# Designing a minibinder against archaeal OsmC

The target is the osmotically inducible protein OsmC, from Archaea.

Target sequence: MTQIVEWLHGSKAVTRNRKSQELHIDWDDGPSPVEMLIQSAGACSLADVVIGLKDRVFSKAWVEIEAERHDGTPRYVTSLHFHFYVRGEVPIKLLERLVEKAFEKYCSVTHSLRKDMHLTWESSVIN

Starting minibinder: SEAARREKARILGVLAASIAELESMIDNVESPNVPKWRARLREAKAIYAAIEAEDDEEDIDDGLIDAFHLIHDVTMQIKNQ

Computed backbone of the complex, before any changes:
């Protein structure tokens, strides 16, 4: 699957997939490429959670991610800590199992990360 | 318990509806992948039957998660044909 990232000018670029859908980048004044990597891990794992909640009603779902980076060059990500939140009538044990299965089996992005990256997660249900 | 039986029935109702929707999508598409997608549909139906026979809440949840992911995956493959 071909993906395009095209420099426009200065620090600005645009991405395009095969359907011509775009993301706009400013690597000096927007989310950095490393932040976009982290956000992709969040988007993938959150989508897996939402897919597994098909039988439930909830008003909000989000994930907060804390990252640590190598203290040297390159400053690659060494750890990610995910905190999933769902607002709604969702059992916490179900959410915990959904998140666990996302990291064990379903999340393609986190499975594509460095093998030595330390991943941890936790979950909260808010009513 | 009665509450657990009601919850299981609700879960199975949602899963049955999802399976029916997927079956309808497969029935209405022409693709060399239809035999593969029907095999996945049979797999989803097998999970449904396993949940019917299961009383352990964690095992029911595991089956349901796997079934929703399976159904979603095939649905997206059909839509992206």

Every structure here is computed, and so is every verdict on whether an edit strengthens, weakens or preserves binding.

## The binder's helices 1 and 3

Problem: Is predicted binding worse or better with R10S/I65M?

Solution: Far worse, so the starting design remains the working design. On binder helix 1, Arg10 makes a salt bridge and a backbone hydrogen bond with the target's Asp55, whereas the short serine holds no steady contact. On helix 3, Ile65 rests against the target's Leu94, Arg97, Leu98 and Lys101, and methionine gives up Leu94. Either loss could matter.

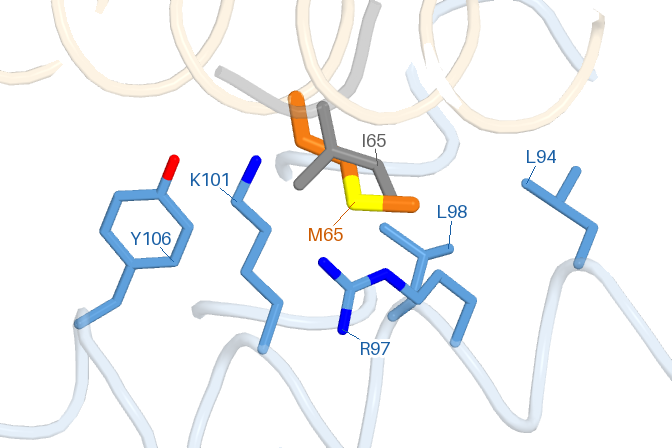
I65M near the target's Leu94, Arg97, Leu98 and Lys101, with the old side chain gray, the new one orange and target residues blue. Each close-up shows one of several predicted models, with close polar atoms joined by dashes; some don't hold up in repeat predictions, and the text doesn't count them.

Problem: How does the I11A candidate fare against the working design?

Solution: It is predicted to fare better, and becomes the working design. Isoleucine and alanine both only graze the target's Asp55, but the binder's Val14 now also reaches the target's Lys54. Perhaps the smaller side chain lets helix 1 settle against this loop.

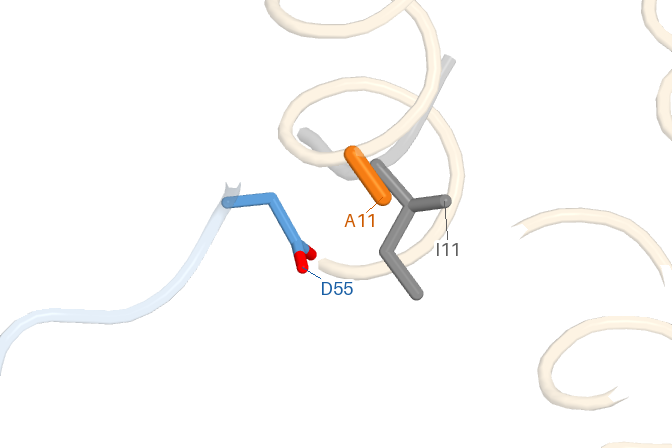
I11A beside the target's Asp55.

Problem: Is modelled binding lower or higher after I65L?

Solution: Much lower, and Ile65 stays. Leucine keeps the target's Leu98 and Lys101 but loses Leu94 and Arg97, and the backbone of binder Asp62 loses its hydrogen bond to Lys101. The two side chains are equally large and similarly hydrophobic, so the site probably responds to shape: isoleucine branches closer to the backbone.

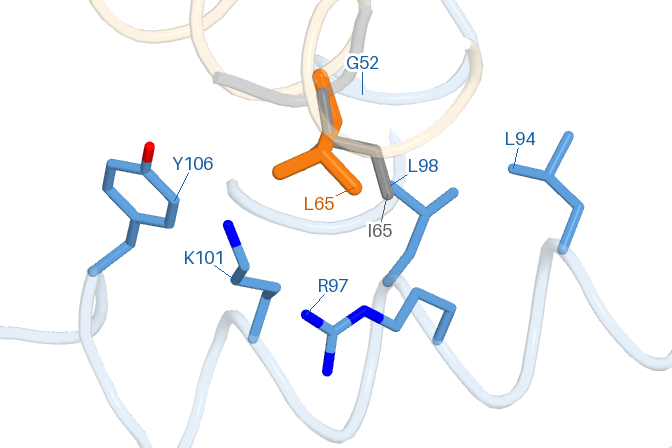
I65L among the target's Leu94, Arg97, Leu98 and Lys101.

## Helix 1 and the target's Asp55–Arg56 loop

Problem: Does A11G favour or disfavour binding?

Solution: Neither, by prediction, so Ala11 is kept. Glycine, like alanine, hardly meets the target's Asp55. Elsewhere, binder Asp61 gains a salt bridge to the target's Arg56, while binder Asp66 loses one to Lys105. Smallness may matter more at position 11 than any contact from its methyl group.

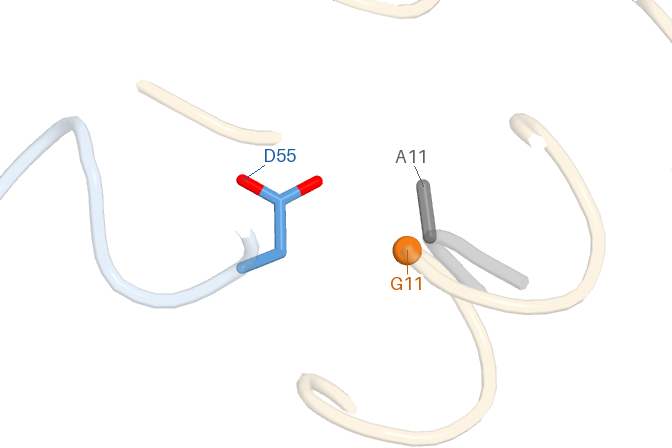
A11G next to the target's Asp55.

Problem: Is binding expected to be worse or better with R10H?

Solution: About the same, and Arg10 remains. Histidine keeps the hydrogen bond to the backbone of the target's Asp55 and lies against that residue. It gives up arginine's salt bridge, but also takes a positive charge away from the target's Arg56. The two effects may cancel.

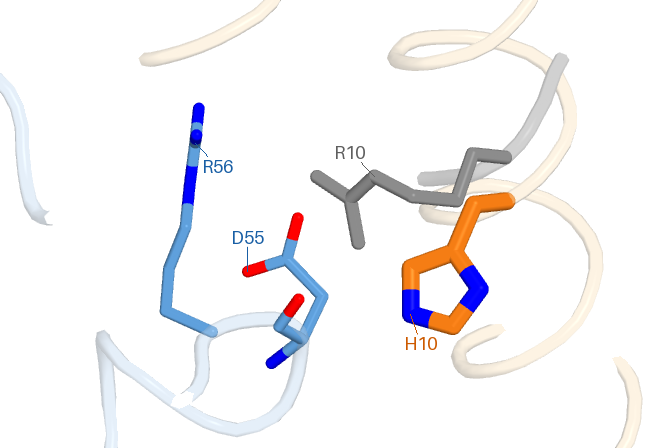
R10H facing the target's Asp55 and Arg56.

Problem: How does E7Q/K36E compare with the working design?

Solution: It fares better in the prediction, and both edits are carried forward. Binder Glu7 forms a salt bridge with the target's Arg56 but sits near the equally negative Asp55. Neutral glutamine hydrogen-bonds to Asp55 and leans on Arg56, which plausibly suits a loop with opposite charges side by side. Binder Ala11 now rests on Asp55, and Arg10 lets go of the loop. Position 36, on helix 2, has no steady target contact before or after, though this candidate cannot separate the two edits.

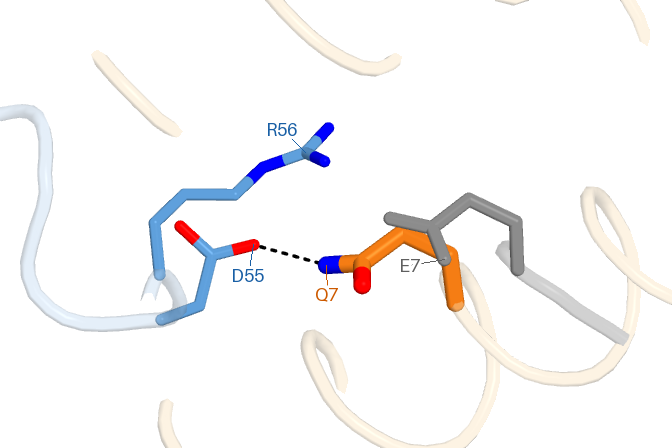
E7Q at the target's Asp55 and Arg56.

Problem: Is computed binding lower or higher after Q7Y?

Solution: Lower, so Gln7 stays. Tyrosine hydrogen-bonds to and lies against both Asp55 and Arg56 of the target, which looks like a gain. However, binder Phe68 loses touch with the target's Gly52. The bulky ring may shift how the binder sits, but the local contacts do not explain the decline.

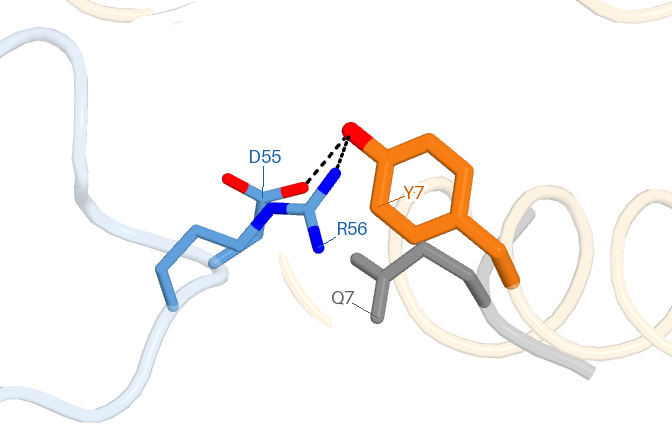
Q7Y against the target's Asp55 and Arg56.

## Helix 3 along the target's helices

Problem: Does I65T/F68A favour or disfavour binding?

Solution: It is predicted to disfavour binding strongly, and is set aside. Binder Phe68 spreads over the target's Ile51, Gly52, Lys54 and Asp55, while alanine reaches only Ile51. Binder His69 also loses its hydrogen bond to the backbone of the target's Asp48. Threonine keeps the partners Ile65 has in this working design, Leu98 and Lys101, but is smaller and more polar. Both edits remove nonpolar surface, and either could be costly.

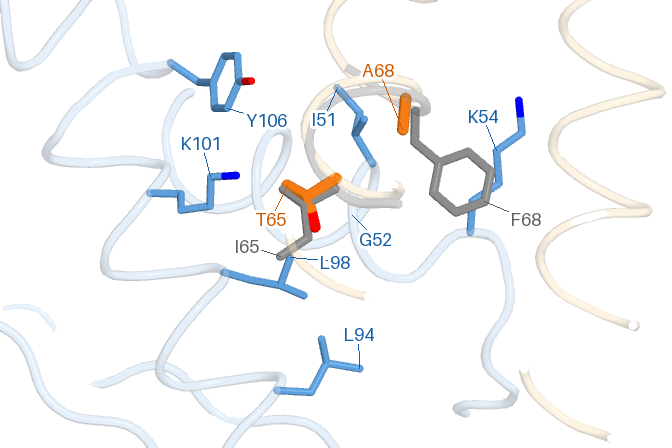
I65T/F68A with the target's Ile51, Gly52, Lys54, Leu98 and Lys101.

Problem: Is modelled binding worse or better with D66E?

Solution: Essentially unchanged, and Asp66 is retained. Aspartate makes a salt bridge with the target's Lys101 and a hydrogen bond to Tyr106, whereas the longer glutamate only brushes Tyr106. The backbone bond from binder Asp62 to Lys101 goes too. These polar links seem dispensable, perhaps because water competes for them.

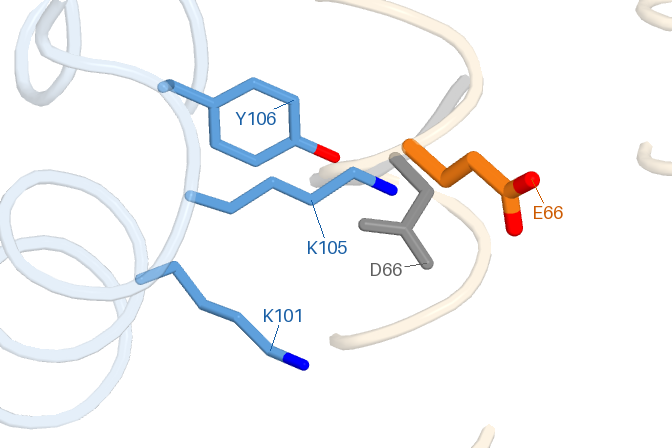
D66E near the target's Lys101, Lys105 and Tyr106.

Problem: How does the D62N/F68S candidate fare?

Solution: Far worse in the model, so neither edit is kept. Asparagine at 62 merely rests on the target's Lys101, losing the backbone bond to it and the salt bridge to Arg97, though binder Asp61 picks up a bridge to Arg97. Serine at 68 touches only the target's Ile51, and binder His69 again loses its bond to Asp48. The echo of F68A casts suspicion on the missing ring without proving it responsible.

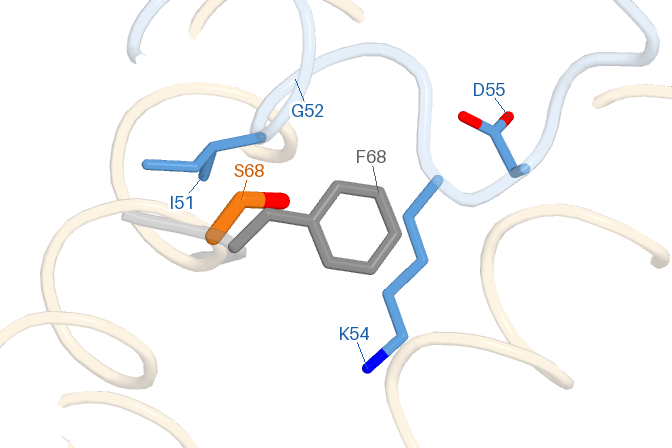
F68S opposite the target's Ile51, Gly52, Lys54 and Asp55.

Problem: Is predicted binding lower or higher after Q7D/D66P?

Solution: Much lower, and the working design stands. Aspartate at 7 gains a salt bridge to the target's Arg56 but loses glutamine's hydrogen bond to Asp55. Proline at 66 drops the bonds to the target's Lys101 and Tyr106. D66E loses those harmlessly, so likelier causes are proline straining helix 3, the charge at 7, or both.

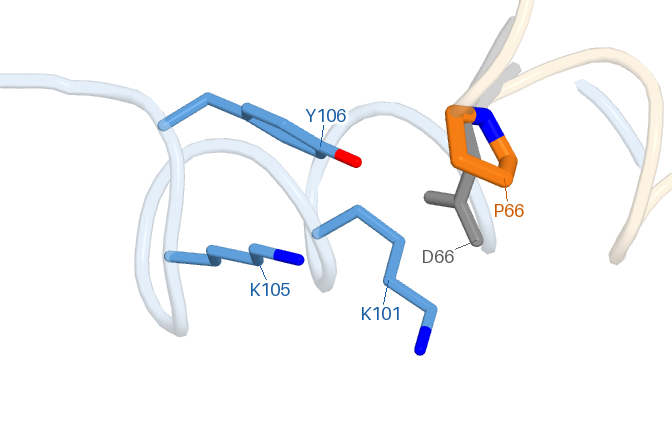
D66P by the target's Lys101, Lys105 and Tyr106.

Problem: Does F68L/Q81N favour or disfavour binding?

Solution: The prediction strongly disfavours it, and it is dropped. Leucine keeps the target's Gly52 and Lys54 but misses Ile51 and Asp55. The binder's terminal residue 81 has no steady target contact in either form, making position 68 the likelier cause. Hydrophobicity alone may not replace a broad, flat ring over the surface that glycine leaves open.

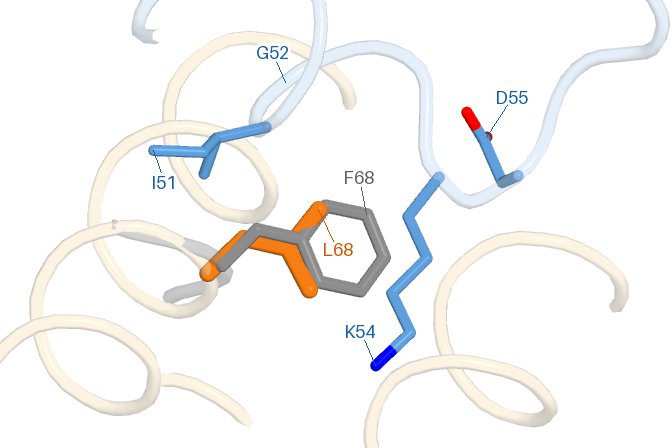
F68L over the target's Ile51, Gly52, Lys54 and Asp55.

## Around the target's Ile51 and the adjoining loop

Problem: Is computed binding worse or better with S18W/H72Y?

Solution: Far worse, so the working design is unchanged. On binder helix 1, Ser18 scarcely reaches the target's Lys54, while tryptophan lies against it. On helix 3, tyrosine rests on the target's Ile51 just as His72 does. The contacts offer no clear explanation, though either larger ring might crowd the interface.

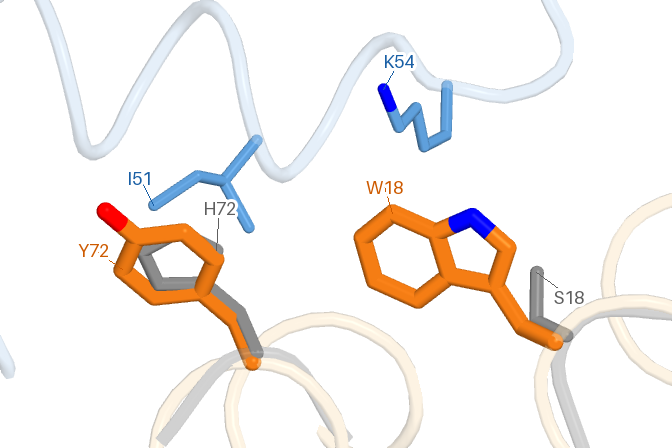
S18W/H72Y beside the target's Lys54 and Ile51.

Problem: How does Q7W/H72M compare with the working design?

Solution: It is expected to fare far worse, and is not adopted. Tryptophan repeats glutamine's contacts with the target's Asp55 and Arg56, and methionine repeats histidine's with Ile51. Elsewhere, binder Glu57 gains a salt bridge to Arg56, while binder Asp61 comes near the like-charged Asp55. Bulk at 7 could be a liability, as Q7Y suggests, but the edit at 72 may share the blame.

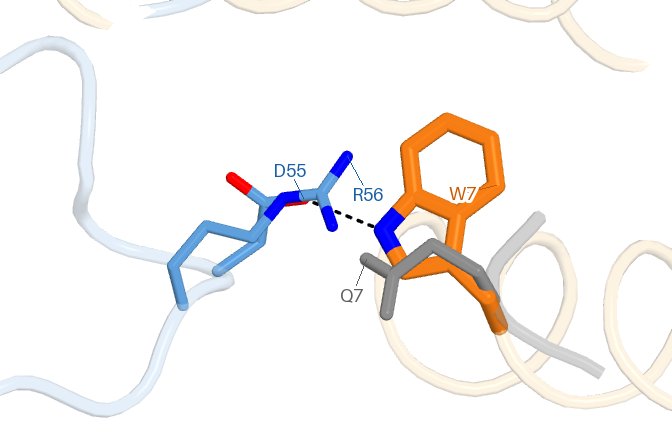
Q7W alongside the target's Asp55 and Arg56.

Problem: Is modelled binding lower or higher after A11E/N80M?

Solution: Much lower, and both edits are discarded. Glutamate at 11 bridges to the target's Arg56, but puts a negative charge beside Asp55, where alanine sits snugly. Binder Gln7 also loses its hydrogen bond to Asp55. Binder Asn80 only skims the target's Lys19 and methionine holds no steady contact, so size and charge at 11 are the more probable cause.

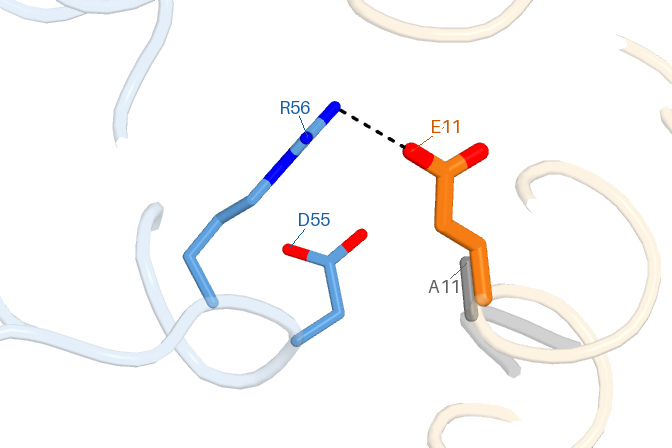
A11E near the target's Asp55 and Arg56.

Problem: Does H69F/K79R favour or disfavour binding?

Solution: It is predicted to disfavour binding, so His69 and Lys79 stay. Phenylalanine keeps histidine's packing against the target's Asp48, Ile51 and Tyr106 and adds Leu98, but cannot hydrogen-bond to the Asp48 backbone. Either residue at 79 hardly reaches the target's Lys19. The lost bond plausibly outweighs the added packing, although H69F is not tested alone.

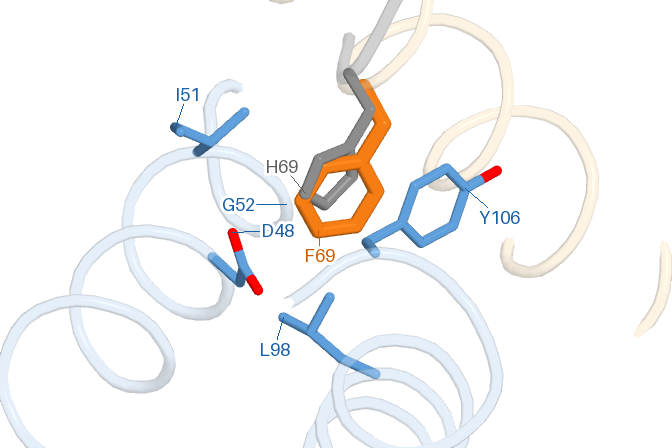
H69F among the target's Asp48, Ile51, Leu98 and Tyr106.

Problem: Is predicted binding worse or better with Q7E/D66E?

Solution: Worse, and the candidate is set aside. Glutamate at 7 restores the salt bridge to the target's Arg56 along with the repulsion from Asp55. Binder Arg10 re-engages the loop, while Ala11 loses its hold on Asp55. Glutamate at 66 again gives up the bonds to the target's Lys101 and Tyr106. Since D66E alone changes little, the decline points to position 7, and suggests that glutamine contributes to the gain from E7Q/K36E.

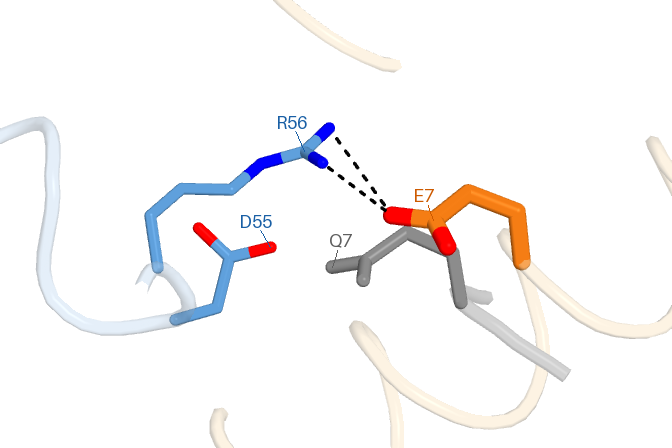
Q7E facing the target's Asp55 and Arg56.

## What the target asks of a binder

The best design carries E7Q/I11A/K36E. It is predicted to bind far better than the starting design, and its interface is modelled with confidence.

Final sequence: SEAARRQKARALGVLAASIAELESMIDNVESPNVPEWRARLREAKAIYAAIEAEDDEEDIDDGLIDAFHLIHDVTMQIKNQ

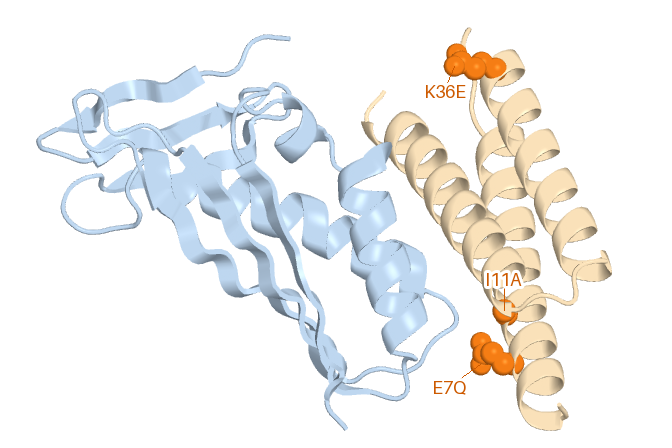
The whole final complex, with the target pale blue, the binder pale orange and side chains that differ from the start as orange spheres.

On binder helix 3, the predictions favour isoleucine at 65 against the target's Leu98 and Lys101, where even leucine does badly. They also favour phenylalanine at 68 across Ile51, Gly52, Lys54 and Asp55, and histidine at 69, which both packs and bonds to the Asp48 backbone. His72 on the target's Ile51 and Asp62 opposite Arg97 appear worth keeping. The evidence for 62, 68, 69 and 72 comes only from paired edits. Position 66 accepts either acidic residue.

On helix 1, they favour a modest, neutral hydrogen-bonding side chain at 7 and a small residue at 11, with Val14 resting on the target's Lys54 and Asp55. Position 10 tolerates arginine or histidine.

The predictions argue against aromatic bulk at 7, negative charge at 7 or 11 beside the target's Asp55, a smaller residue at 68 and, tentatively, proline within helix 3. Here a close fit appears to count for more than an extra salt bridge.